# Tuning an antibody Fv against a YdcH family protein

The target is a YdcH family protein from Brevundimonas sp., possibly a single domain of it. The site is a mostly helical surface where leucines and a tyrosine lie among charged side chains, many of them arginines.

Target sequence: NHRNVIPHGRHPGAQSTGPLDKEAQAMTIEARIRELGNRHRNLDTAIQKETTHPATDPLYLKSLKLRKLRLKEQIAGLERQSG

Starting Fv: VH: EVQLVQSGAEVKKPGASVKVSCKASGYTYTPPIYYWVRQAPGQGLEWIGEILTIVNFSNFNEKFKSRATLTVDTSTSTAYLELSSLRSEDTAVYYCARLHSDIYWGQGTLVTVSS VL: DIQMTQSPSSLSASVGDRVTITCKASQNIRDFLAWFQQKPGKAPKGLIRSSNALQSGVPSRFSGSGSGTDFTLTISSLQPEDFATYYCQQLLSIPSTFGQGTKVEIK

Backbone model:
């Protein structure tokens, strides 16, 4: 799965809003936080490597840094939801 | 120099999905950013989304977020856009672009959605 | 979303003329602006990145300037192959957005 949306952990079928749905949703958010965290670390590594590259394009590097910041903000937002 | 070659034109019915490919040829230093843009007949350019290849992470224009999927096959240097639940207003030429040093564009893929 | 407004929407010019196209952003985009050229039925061709940096293989008659909200593409001496539509694109905010285009036609 290559979509970068937060997976919906809702069970199929009839409408369900009980405590188990909230617990499953929380587990889905936790998994998303871990996945985004891994991507943030990998992006940070890529930025560090690109910074040392002798032919680094400033637009490209700035674009990666902006995406890293947005990813950190997404993680922080999800953490507030789970807490 | 990088060239981006896109898959051929598609004709689809409303409700179907389309998957457009964008193969980078020539030298490619990973990790590039690929992004997708469409242009409906007689209309302006509309950015759909992007994928950061190294982390397989996509950002979307909210308009498309529920229907678009972006992927990359790094072994073939091919980026993909999949757009589901097609409507007639999705009729457009779809372009891929690759951002690393310079910005390179594919030749475009016409997707026609009609009953 | 950041709106990008180009002026003029179209213009007529002769070979050898100096052509100036402007692009205004609704918010400060620093130097995150690209220009590209598109001819009917052809792939877009990148011209300028980072507001003023010429892409590889683009003739030096093309130049870009500006930062913040106001940007200019200049063609110092228009050539027959330059009749095309030109677009600006901001690359700071998601979604990335485009000007409406400026069509340059032969007089």
């Amino acid at each position: 799965n290559h979509r970068n949306v937060i997976p919906h952990g809702r069970h199929p079928g009839a409408q369900s809003t009980g405590p188990l749905d909230k617990e499953a949703q929380a587990m889905t958010i936790e998994a998303r936080i871990r996945e985004l965290g891994n991507r943030h670390r990998n992006l940070d590594t890529a930025i560090q490597k690109e910074t040392t590259h002798p032919a680094t394009d400033p637009l490209y590097l700035k674009s990666l840094k902006l995406r890293k910041l947005r990813l950190k903000e997404q993680i922080a937002g999800l953490e507030r939801q789970s807490g | 120099e990088v060239q981006l070659v896109q898959s051929g034109a598609e004709v689809k019915k409303p409700g179907a999905s389309v998957k457009v490919s964008c193969k980078a040829s020539g030298y490619t230093y990973t990790p590039p950013i690929y992004y997708w843009v469409r242009q409906a007949p007689g209309q302006g350019l509309e950015w759909i989304g992007e994928i950061l290849t190294i982390v397989n992470f996509s950002n979307f224009n909210e308009k498309f977020k529920s229907r678009a999927t972006l992927t990359v096959d790094t072994s073939t240097s091919t980026a993909y856009l999949e757009l589901s639940s097609l409507r007639s207003e999705d009729t457009a030429v779809y372009y891929c672009a690759r951002l690393h040093s310079d910005i390179y564009w594919g030749q475009g893929t016409l997707v026609t959605v009609s009953s | 979303d950041i709106q990008m407004t180009q002026s003029p929407s179209s213009l007529s010019a002769s070979v050898g003329d100096r052509v100036t196209i402007t692009c205004k952003a609704s918010q400060n985009i620093r130097d995150f602006l690209a220009w590209f050229q598109q001819k009917p039925g052809k792939a877009p061709k990148g011209l300028i990145r980072s507001s003023n940096a010429l892409q590889s293989g683009v003739p030096s008659r093309f130049s870009g300037s500006g930062s913040g909200t106001d940007f200019t593409l200049t063609i110092s001496s228009l050539q027959p192959e330059d009749f095309a539509t030109y677009y600006c694109q901001q690359l700071l905010s998601i979604p990335s957005t485009f000007g409406q285009g400026t069509k340059v036609e032969i007089k």

Binder residues are marked VH or VL, and all others belong to the target. Numbering is sequential along each chain. Every structure and binding outcome here comes from computation, not measurement. Each variant is compared with its parent, the best design so far.

## 1. VH Y34I

VH Y34, in CDR-H1, makes no stable target contact. Does Y34I leave affinity intact?

Prediction: No, modelled affinity actually increases, and this variant becomes the parent. The isoleucine makes no stable contact either, but the Fv shifts on the target, suggesting an indirect effect.

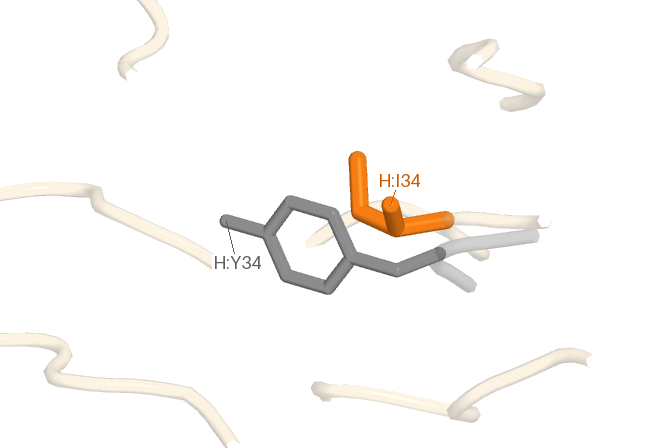
VH Y34I, with the old side chain gray and the new one orange; target residues, blue in close-ups, are too distant to appear. The close-ups each come from a single predicted structure, whose polar contacts are dashed; a bond that most other predictions lack is treated as absent in the text.

## 2. VH S58K

VH S58, in CDR-H2, has no consistent target partner. Does S58K weaken binding?

Prediction: Yes, in the model it does, so the parent stays. The lysine finds no partner either. VH N59 gains a hydrogen bond to R70 while the VH V55 backbone loses one to R39, so the loop may settle less favorably.

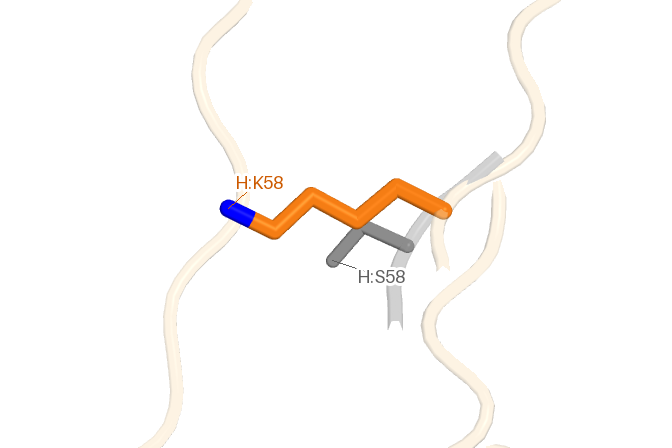
VH S58K, with no target residue near enough to draw.

## 3. VH L99G

VH L99, in CDR-H3, rests against target L59. Would L99G be considered an affinity-maturing mutation?

Prediction: No, it severely erodes computed affinity and is dropped. No reliable binding arrangement emerges. Glycine removes a hydrophobic side chain and loosens the backbone, and either could be responsible.

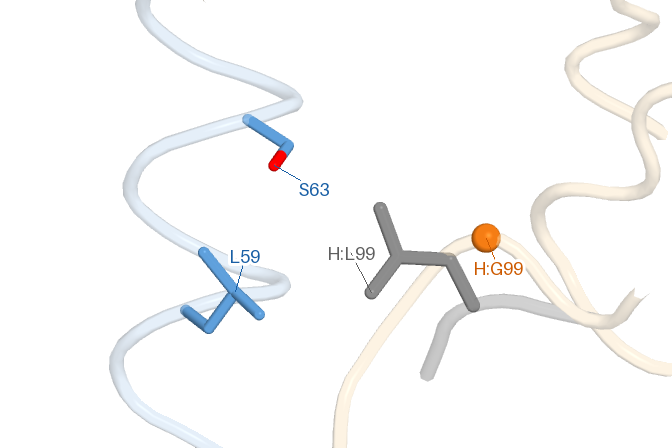
VH L99G laid onto the parent's pose, with target L59 and S63.

## 4. VH H100W

VH H100, in CDR-H3, lies against target Y60. Does H100W affect how the Fv binds?

Prediction: It seems to: predicted binding weakens greatly, and histidine stays. The Fv can no longer be placed with confidence. Tryptophan may be too bulky for the space beside Y60.

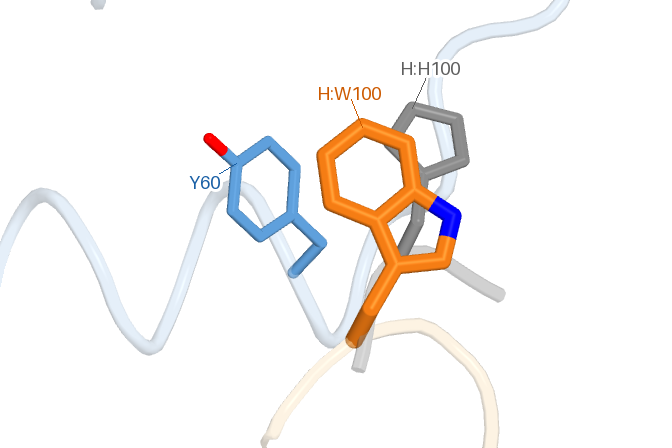
VH H100W beside target Y60.

## 5. VL I94S

VL I94, in CDR-L3, leans on target R70. With I94S, is binding tightened or loosened?

Prediction: Greatly loosened, by the look of the model, so the parent stands. The bound position becomes uncertain. Small, polar serine probably cannot replace isoleucine's packing against the arginine side chain.

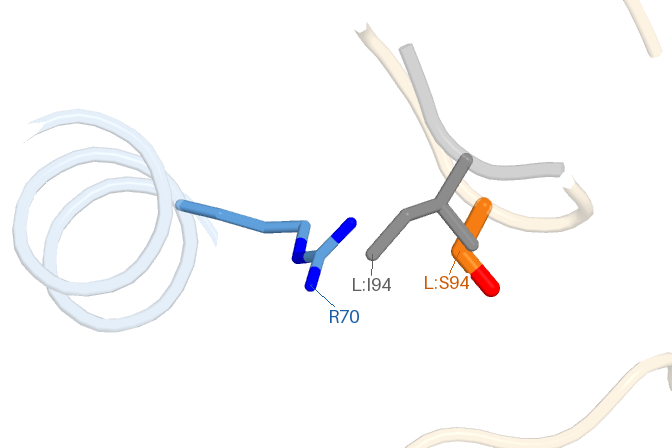
VL I94S beside target R70.

## 6. VL L91Y

VL L91, in CDR-L3, only grazes target L66 and R67. Does L91Y leave affinity intact?

Prediction: No, predicted affinity drops, and leucine is retained. The Fv shifts, and R70 gains hydrogen bonds to the backbones of VL Y91 and VL L92, plus a salt bridge with VH E50. VH I33 also meets R67. However, VH L99 leaves L59 and VH S101 leaves target D57. That lost CDR-H3 packing may outweigh the gains.

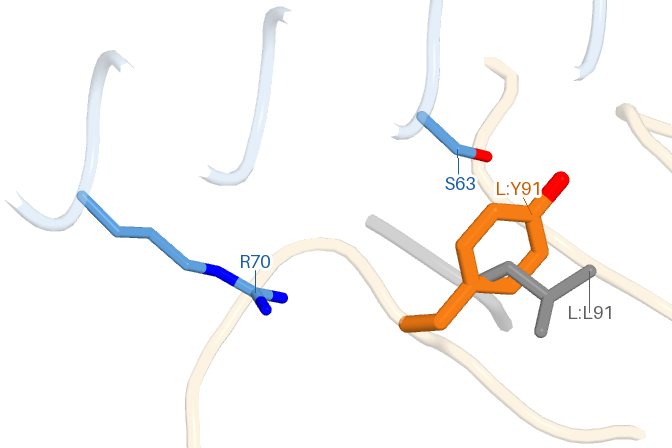
VL L91Y with target S63 and R70.

## 7. VH H100R

VH H100 still sits against target Y60. Does H100R weaken binding?

Prediction: Yes, it is expected to, and the parent is unchanged. In a shifted pose, arginine keeps the Y60 contact and forms a salt bridge with target E50. VH S101 trades packing against target D57 for a backbone hydrogen bond. These contacts do not explain the loss, though both tryptophan and arginine are larger than histidine.

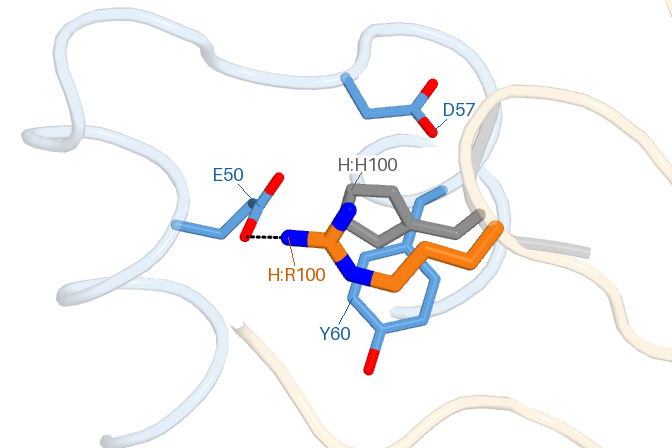
VH H100R with target E50, D57 and Y60.

## 8. VH I54E

VH I54, in CDR-H2, contacts target A46. Would I54E count as affinity maturation?

Prediction: No, it erodes modelled affinity and is set aside. Glutamate still touches A46 and adds a salt bridge with K49, but the pose moves and the VH V55 backbone loses its hydrogen bond to R39. Partly burying a charge may cost more than the salt bridge returns.

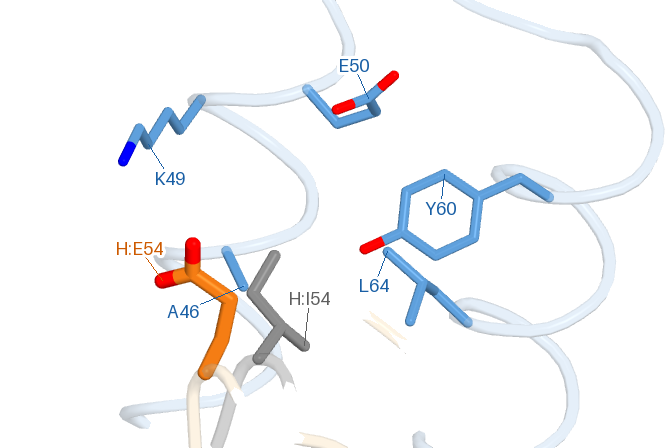
VH I54E with target A46, K49, E50, Y60 and L64.

## 9. VH F57D

VH F57, in CDR-H2, nestles against target L36, R39 and L71. Does F57D affect binding?

Prediction: It seems to: computed binding improves, and the mutation is carried forward. Aspartate gives up the leucines but stays against R39 and forms a salt bridge with it. The Fv shifts and the VH V55 backbone bond to R39 disappears, yet pairing with the arginine's charge apparently more than compensates.

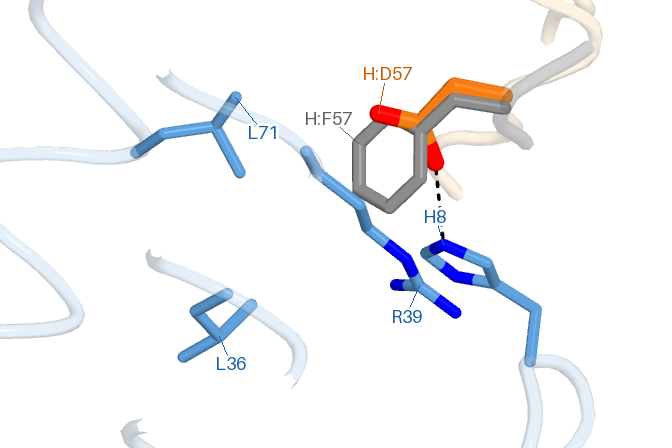
VH F57D with target H8, L36, R39 and L71.

## 10. VL I94V

VL I94 presses against target R70 in the parent. With I94V, is binding tightened or loosened?

Prediction: Sharply loosened, according to the model, so isoleucine remains. Valine is just one carbon smaller, yet hardly reaches R70. Together with the serine result, this suggests that the position needs reach and that hydrophobicity alone is insufficient.

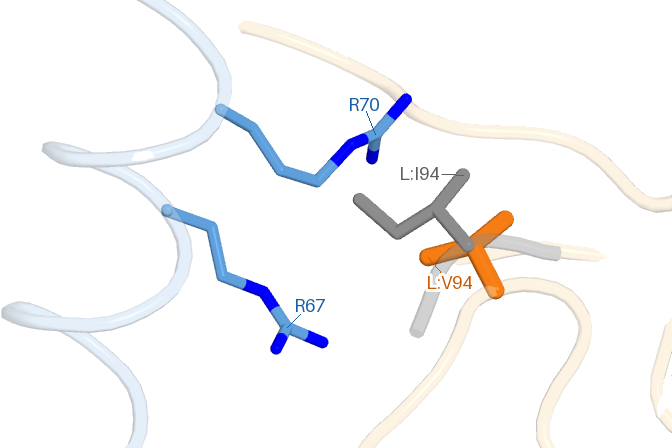
VL I94V with target R67 and R70.

## 11. VH I54Y/S58I/H100T and VL S50L

In the parent, VH I54 contacts target A46, E50 and L64, and VH H100 contacts Y60. VH S58 has no stable partner, while VL S50, in CDR-L2, brushes L59. Does VH I54Y/S58I/H100T with VL S50L leave affinity intact?

Prediction: No, expected affinity drops steeply, and none of these mutations is kept. No dependable pose emerges. Crowding at VH 54 or lost packing at VH 100 could contribute, but no single mutation can be blamed.

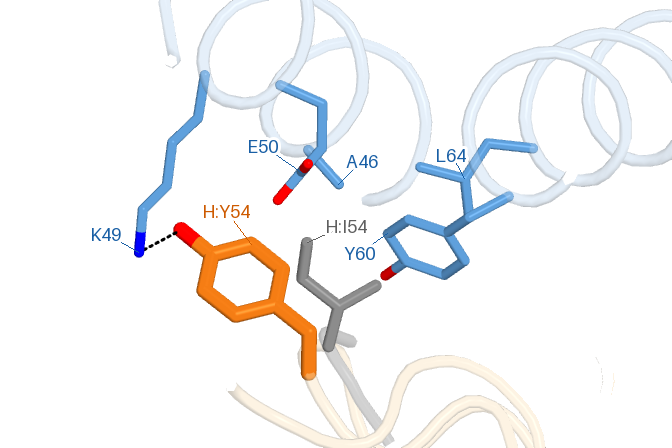
VH I54Y with target A46, K49, E50, Y60 and L64.

## 12. VH I54F

VH I54 again starts against target A46, E50 and L64. Does I54F alone weaken binding?

Prediction: Yes, modelled binding is far weaker, and the parent stays. The Fv finds no convincing placement. An aromatic ring may not fit here, which would also be consistent with the tyrosine-containing variant.

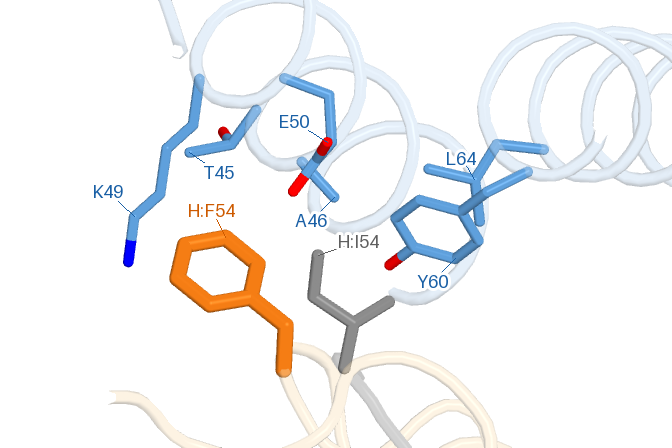
VH I54F with target T45, A46, K49, E50, Y60 and L64.

## 13. VH L52D

VH L52, in CDR-H2, lies against target L43 and R67. Would L52D mature affinity?

Prediction: No, it badly erodes predicted affinity and is discarded. Aspartate stays against R67 and forms a salt bridge, but leaves L43. As the Fv moves, VH N59 bonds to Q74, VL A53 meets L59 and VL L92 meets L69, while VH K65 escapes the like charge of R32. However, the VH P31 backbone loses its hydrogen bond to Y60, and VH I54 leaves A46. Leucine's nonpolar packing probably helps seat the Fv.

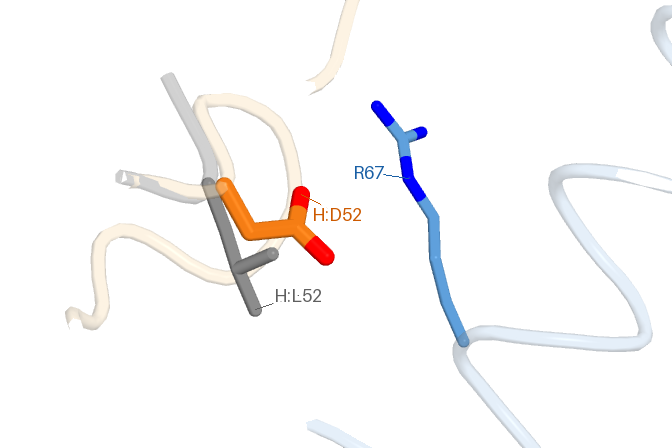
VH L52D with target R67, the parent laid onto the new pose.

## 14. VH P32A

VH P32, in CDR-H1, touches target Y60 only lightly. Does P32A affect binding?

Prediction: It seems to: predicted binding improves, making this the parent. Alanine's contact with Y60 is similarly faint, but framework residue VH K65 moves away from R32. Reduced repulsion or a more relaxed loop might help; the local contacts offer no explanation.

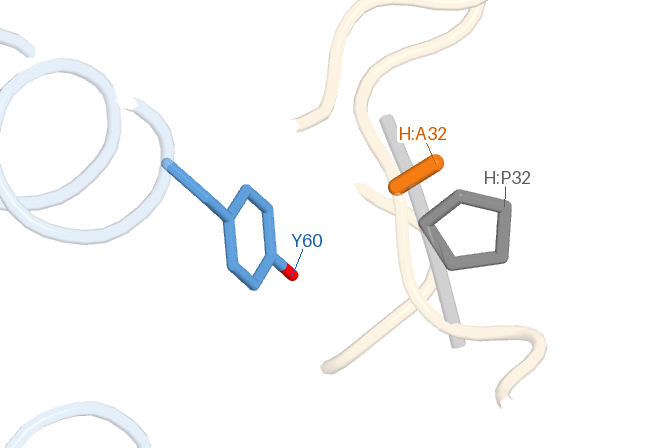
VH P32A beside target Y60.

## 15. VH I54A and VL S51A/A53T/L92M

VH I54 rests on target A46. In CDR-L2, VL S51 has no stable contact and VL A53 skims L59. VL L92, in CDR-L3, contacts L66 and hydrogen-bonds to R70 through its backbone. With VH I54A and VL S51A/A53T/L92M, is binding tightened or loosened?

Prediction: Tightened, by the look of the model, and all four mutations are kept. VH A54 just grazes A46 and Y60, VL A51 and VL T53 have no stable contacts, and VL M92 holds L66 without the R70 bond. In the shifted pose, VH P31 and VH I33 settle against Y60, and VH L99 against L59. VH I33 leaves L64 and R67, and VH E50 loses its salt bridge with R70. Closer packing around L59 and Y60 may explain the gain, but no mutation can be credited alone.

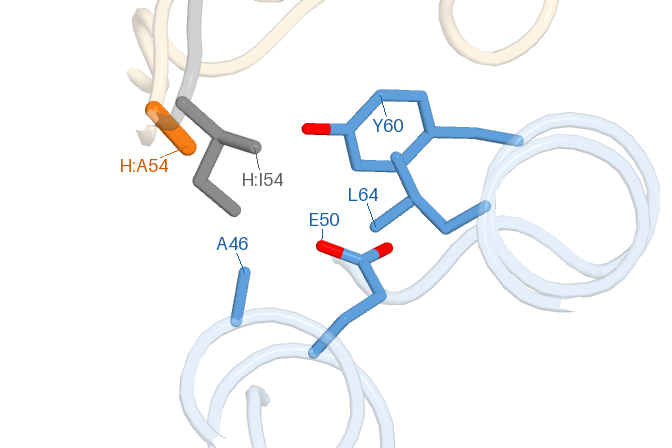
VH I54A with target A46, E50, Y60 and L64.

## The resulting design

The best design is variant 15, carrying VH P32A/Y34I/I54A/F57D and VL S51A/A53T/L92M. It is predicted to bind far better than the starting Fv, with a confidently modelled interface.

Final Fv: VH: EVQLVQSGAEVKKPGASVKVSCKASGYTYTPAIIYWVRQAPGQGLEWIGEILTAVNDSNFNEKFKSRATLTVDTSTSTAYLELSSLRSEDTAVYYCARLHSDIYWGQGTLVTVSS VL: DIQMTQSPSSLSASVGDRVTITCKASQNIRDFLAWFQQKPGKAPKGLIRSANTLQSGVPSRFSGSGSGTDFTLTISSLQPEDFATYYCQQLMSIPSTFGQGTKVEIK

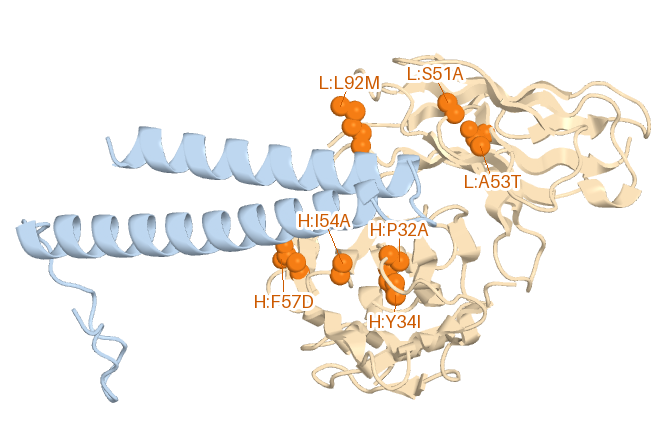
The whole final complex, with the target pale blue, the binder pale orange and side chains that differ from the start as orange spheres.

## What this target wants from a binder

The predictions favor close packing around target L59 and Y60, supplied by leucine at VH 99 and histidine at VH 100, with support from VH P31 and VH I33. Nonpolar VL F32 and VL M92 cover L66. Salt bridges surround this patch: VH D57 with R39, VH E50 with R67, VL D31 with K62, and VL R49 with target D57.

The target's arginines call for different partners. Aspartate is favored at VH 57, facing R39, but leucine at VH 52 against R67, and isoleucine at VL 94 against R70. Alanine at VH 32 and isoleucine at VH 34 appear to help indirectly, and alanine at VH 54 is supported only in combination.

The predictions disfavor trimming VH L99 or VL I94, enlarging VH H100, and placing glutamate or an aromatic ring at VH 54. They also argue against aspartate at VH 52, lysine at VH 58 and tyrosine at VL 91. A new salt bridge or hydrogen bond does not by itself ensure better predicted binding.